# A minibinder against the small FeS subunit of bacterial nicotinate dehydrogenase

Target sequence: MDKVSIWINGVERKFIIGDAQGCVKPSETLVHTLRDRLDLTGTKIGCDHGACGNCTVILNGDPVASCMILTADCQGAEVTTIEGLEDQDTGELSILQQAFVDNSAFQCGFCTPGIVMSAKALLDKNPDPTREDIREALSGNYCRCISHYQVEAAIEDAIRRMKDLRAKGEA

Starting binder, 78 residues: SRRERRARLAARGIASLRAFFARRGAEVEIHEVFFPTDDVAVIQFEAGGRDYVGFANRRTDTVTVEVDGREYVLPLAN

The site centred on target strands carrying K3 and the stretch R13, K14, F15 and I16, together with a loop from Q21 to V24 and the helical R37. It mixed positive charges with hydrophobic side chains and accessible backbone, and the binder faced it with its first three strands. All structures and binding outcomes here were computed, and none was measured experimentally.

## Strand 1 and the residues facing the target loop

The first mutant carried F34Y in binder strand 1, where F34 had rested against target R37. Predicted affinity decreased relative to the starting design. No reliable pose emerged, so contacts could not explain the cost of the added hydroxyl.

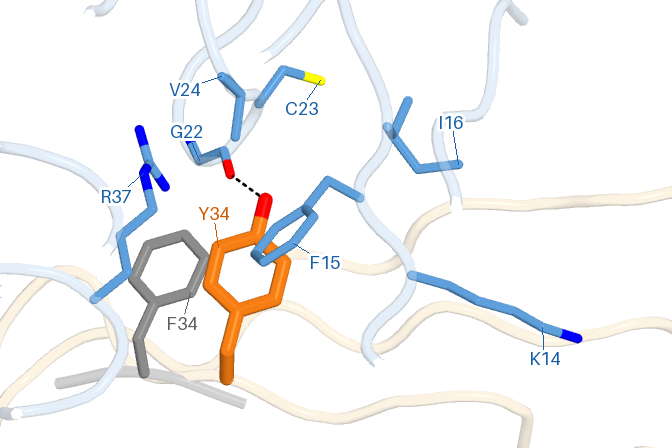
F34Y near target F15, V24 and R37, with the old side chain in gray, the new one in orange and target residues in blue. Dashes in these pictures mark polar contacts in a single prediction; the discussion ignores those that don't recur across predictions.

Binder H31, on the same strand, lay against target K14 and I16. Introducing H31F into the starting design lowered its predicted affinity. The complex could not be modelled with confidence, leaving the cause open.

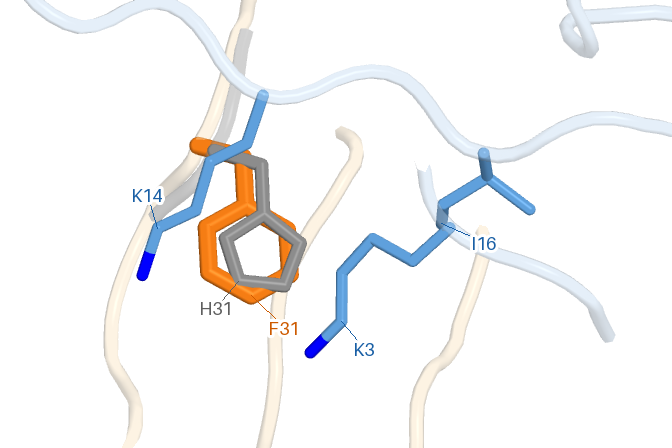
H31F beside target K3, K14 and I16.

The next mutant paired E32D with V53W. Binder E32 had touched target F15 and formed a salt bridge with R13, while binder V53, in strand 3, met target G22. The predicted result was an impairment, with no dependable pose. A shorter acid might have fallen short of R13, or tryptophan might have crowded the loop, but the two were not separated.

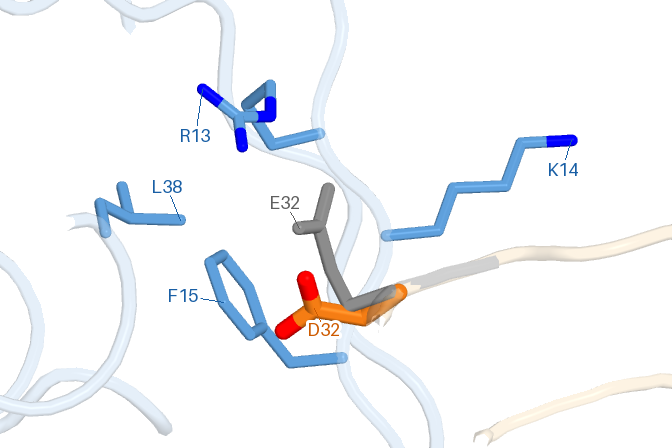
E32D, laid onto the earlier design's pose, with target R13, K14, F15 and L38.

V42T changed a strand 2 valine that touched target G22. It came out ahead of the starting design in the predictions and was carried forward. T42 still touched G22, so the contacts did not explain the gain. Threonine has much the same shape as valine, and its hydroxyl may have better suited the loop's polar backbone.

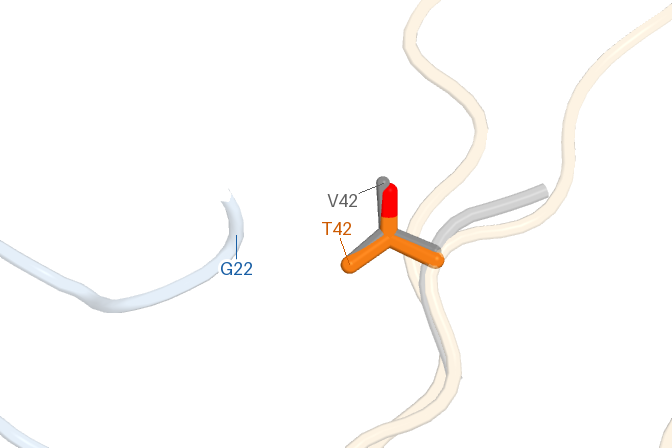
V42T next to target G22.

## The face against the target strands

P36E and D51L came together. Binder P36 sat in a loop without a lasting target contact, whereas D51, in strand 3, touched target I16 and formed a salt bridge with K3. The predicted consequence was greatly strengthened binding, and both replacements were kept.

L51 lay against target M1, D2, K3 and I16, while E36 stayed unengaged. Elsewhere, binder E32 gained a backbone-to-backbone hydrogen bond with target K14, and binder H31 lost contact with target K3 and I16. Broader nonpolar packing plausibly outweighed the lost salt bridge, although neither replacement was tested alone.

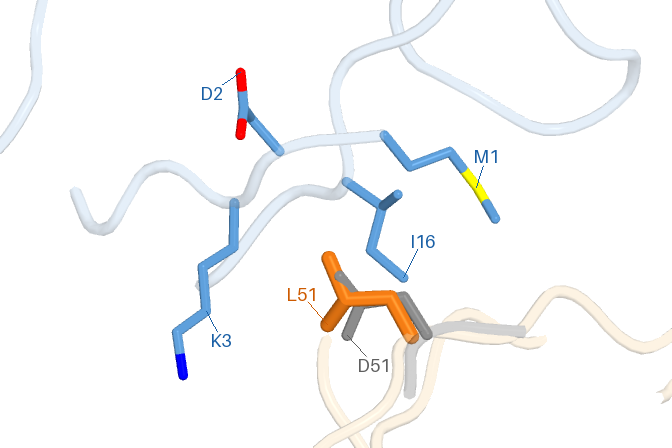
D51L among target M1, D2, K3 and I16.

E32Q and Q44M altered the binder's partner for target R13 and a strand 2 glutamine that hydrogen-bonded to the backbone of target I16 and G22. Against the best design so far, computed affinity decreased sharply, and no trustworthy pose was found. Glutamine lacks the acid's charge and methionine lacks the amide's hydrogen bonding, so either loss could have been responsible.

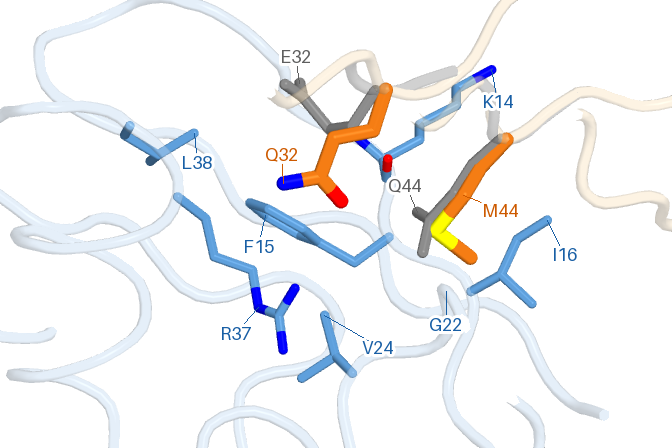
E32Q and Q44M, laid onto the earlier design's pose, near target K14, F15, I16 and G22.

H31F was tried again, now in a binder whose H31 touched only target K14. Introducing it raised predicted affinity, and it was retained. F31 reached target K3, K14 and I16, where its ring probably suited the isoleucine and the hydrocarbon stems of the lysines. The same replacement had hurt the starting design, so its value apparently depended on the changes adopted in between.

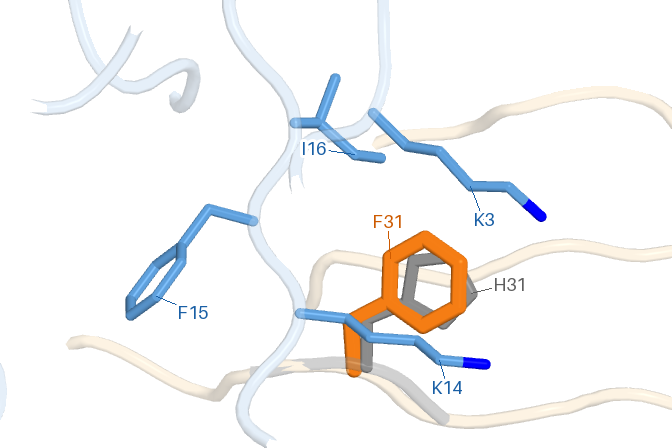
H31F with target K3, K14, F15 and I16.

E32W put a large aromatic group in place of the glutamate that met target R13 and F15. The prediction was a severe impairment. There was no reliable pose to inspect, but lost charge pairing and added bulk were both plausible causes.

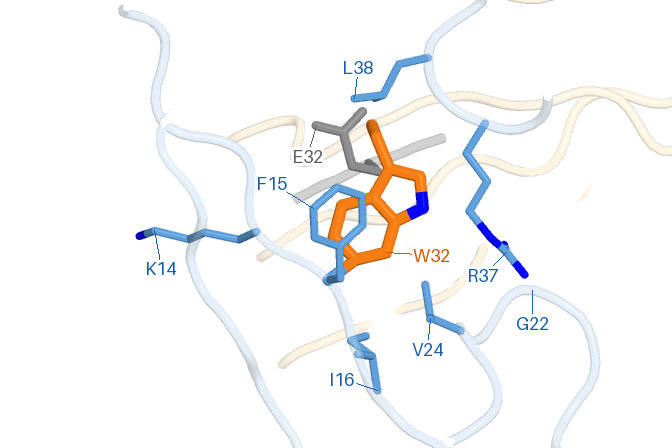
E32W near target K14, F15, R37 and L38.

F31L replaced the binder ring lying against target K3, K14 and I16. The mutant was predicted to come out about level with the best design so far, and F31 stayed. Leucine touched the same residues, suggesting that hydrophobic bulk mattered more here than aromaticity.

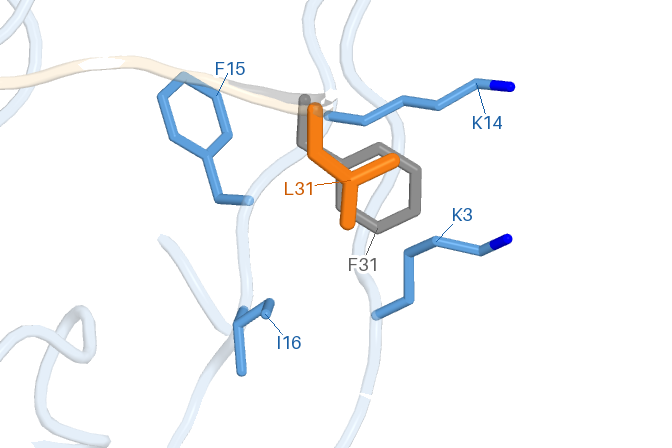
F31L beside target K3, K14, F15 and I16.

Q44N shortened the glutamine that rested on target F15 and I16 and bonded to the backbone of I16 and G22. The modelled consequence was greatly weakened binding. N44 kept the hydrogen bonds and the I16 contact but no longer reached F15. That loss, or strain from making the same bonds with a shorter side chain, may have caused the drop.

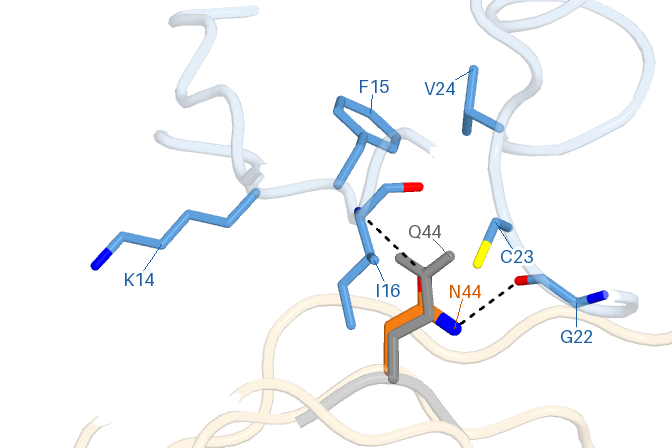
Q44N near target F15, I16 and G22.

F31L was then combined with T42V, changing the binder's ring against target K3, K14 and I16 and its threonine against G22. Predicted affinity fell far below that of the best design so far, with no convincing pose. Since F31L alone had been tolerated and V42T had helped, the return to valine was the likelier cause, though the replacements may have interacted.

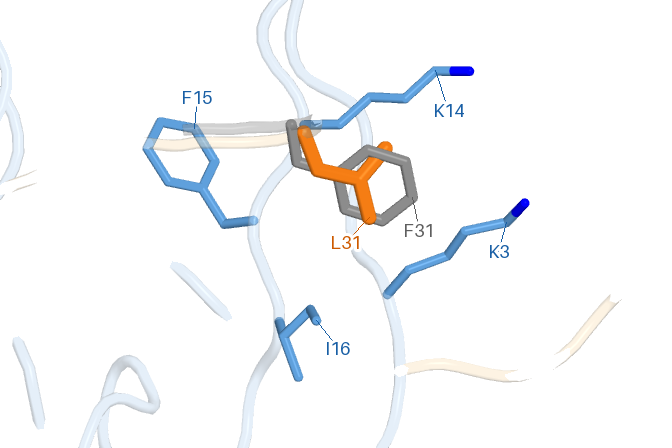
F31L, laid onto the earlier design's pose, with target K3, K14, F15 and I16.

## The binding sheet and its surroundings

Binder R2, at the start of helix 1, had no persistent contact with the target. Introducing R2P left predicted affinity about the same, and it was not adopted. P2 was likewise unengaged, and proline is often tolerated in the first turn of a helix.

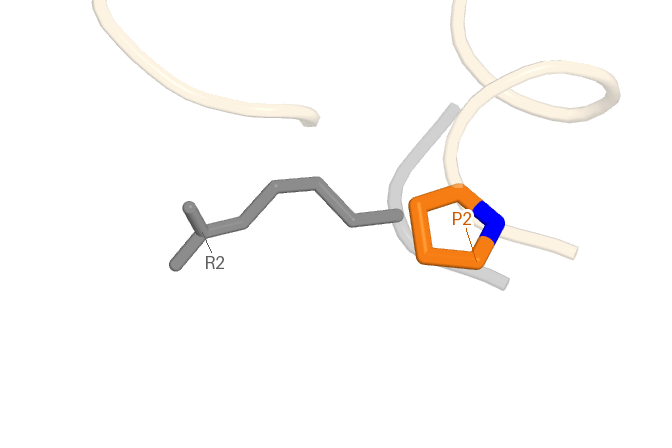
R2P, with no target residue close enough to be drawn.

F55S removed a strand 3 ring that lay against target Q21 and G22. In the predictions it was a probable wash, so F55 remained. Serine made no lasting contact, which suggested that the ring's contact with the loop had contributed little.

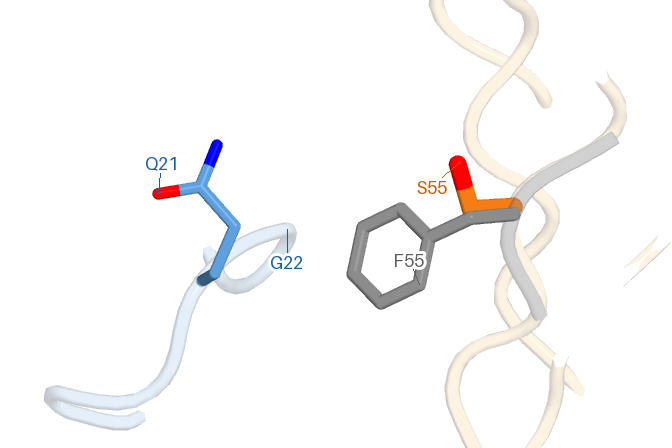
F55S beside target Q21 and G22.

Another mutant joined F31L, at the contact with target K3, K14 and I16, to Y72R, at a strand 5 position with no regular target partner. It was predicted to finish roughly level with the best design so far and was set aside. L31 preserved the contacts and R72 added none, consistent with the earlier tolerance of leucine alone.

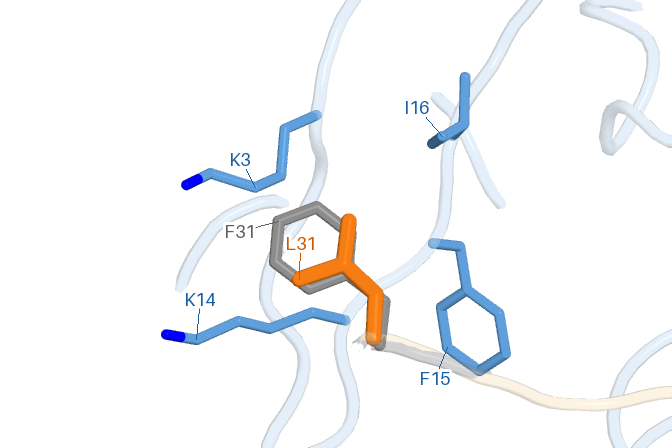
F31L among target K3, K14, F15 and I16.

E32Y and T42Q replaced the glutamate against target R13 and F15 and the threonine against target G22. The computed consequence was much weaker binding. Y32 lay on target F15 and R37 without the R13 salt bridge, and Q42 hydrogen-bonded to the backbone of target Q21. Binder F34 shifted from target F15 and R37 to Q21 and G22, and binder L51 lost target I16. The new contacts apparently failed to compensate for this rearrangement, which could not be assigned to either replacement alone.

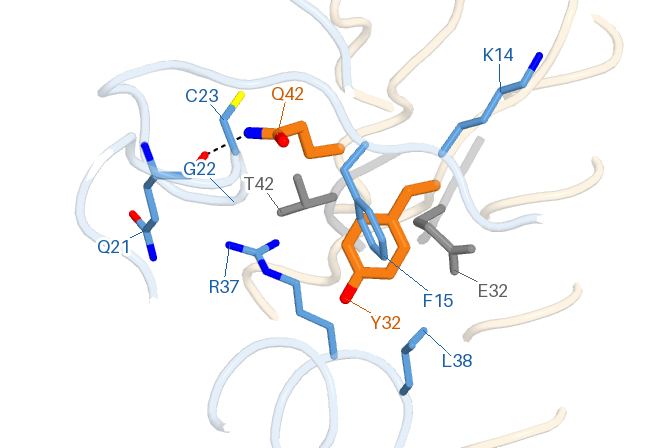
E32Y and T42Q near target F15, Q21, G22 and R37.

A7R in helix 1 and R58D in a loop changed the charge at binder positions lacking stable target contacts. Predicted affinity was roughly maintained, and neither replacement was kept. The new residues did not engage the target either, which probably explained the lack of effect.

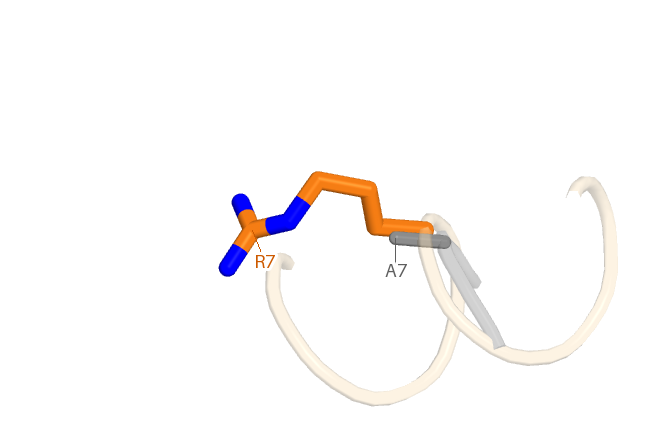
A7R, with no target residue near enough to be shown.

Y52G removed a strand 3 side chain at a position that only grazed target I16. Introducing it kept expected affinity about the same, and Y52 stayed. Glycine brushed I16 just as lightly, so the ring seemed to offer the interface little.

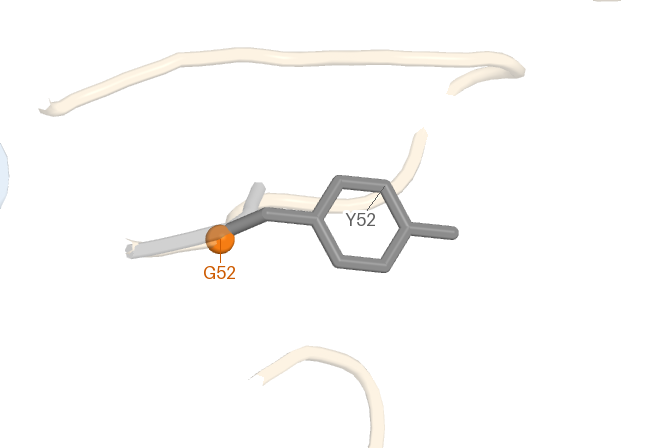
Y52G, with no target residue within drawing distance.

L51V shortened the binder leucine that spanned target M1, D2, K3 and I16. The prediction was an impairment. V51 retained M1 and I16 but lost D2 and K3, suggesting that this position needed reach as well as hydrophobicity.

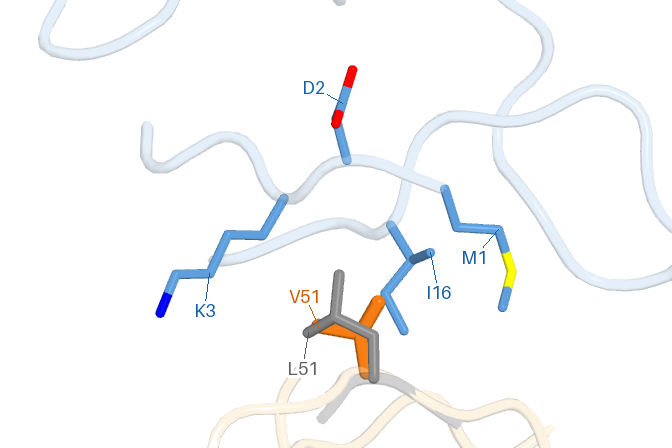
L51V with target M1, D2, K3 and I16.

## The interface as a whole

The best design overall carried H31F, P36E, V42T and D51L. It was predicted to bind far better than the starting design, with a confidently modelled interface.

Final binder: SRRERRARLAARGIASLRAFFARRGAEVEIFEVFFETDDVATIQFEAGGRLYVGFANRRTDTVTVEVDGREYVLPLAN

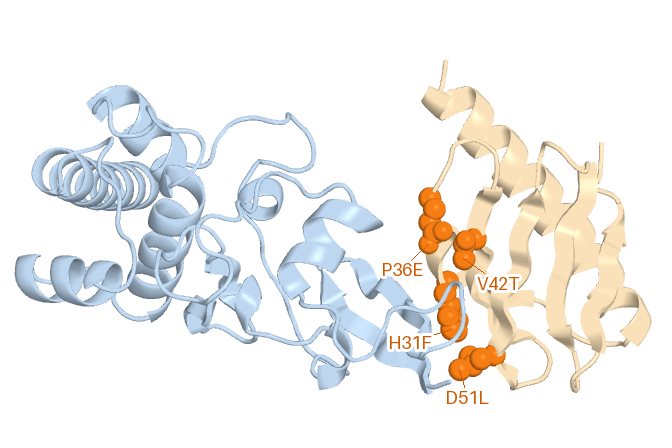
The final complex, with the target in pale blue, the binder in pale orange and side chains that differ from the start as orange spheres.

The predictions favored hydrophobic cover over target K3 and I16: leucine rather than valine at binder position 51 and, with the other retained replacements present, phenylalanine or leucine at 31. Beside this patch they favored specific polar side chains, namely binder E32 for target R13, binder Q44 for target F15 and the backbone of I16 and G22, and binder T42 against target G22. Phenylalanine was preferred to tyrosine at binder position 34 in the one comparison made. Salt bridges from binder E29 and E46 to target K14 and K3, respectively, were present in the final design but never tested.

Binder positions 2, 7, 52, 55, 58 and 72 tolerated the replacements tried without a predicted gain. The changes to avoid, by these predictions, were shortening Q44 or L51 and returning T42 to valine. Every mutant that replaced E32 also fared worse, although only tryptophan was tested there alone.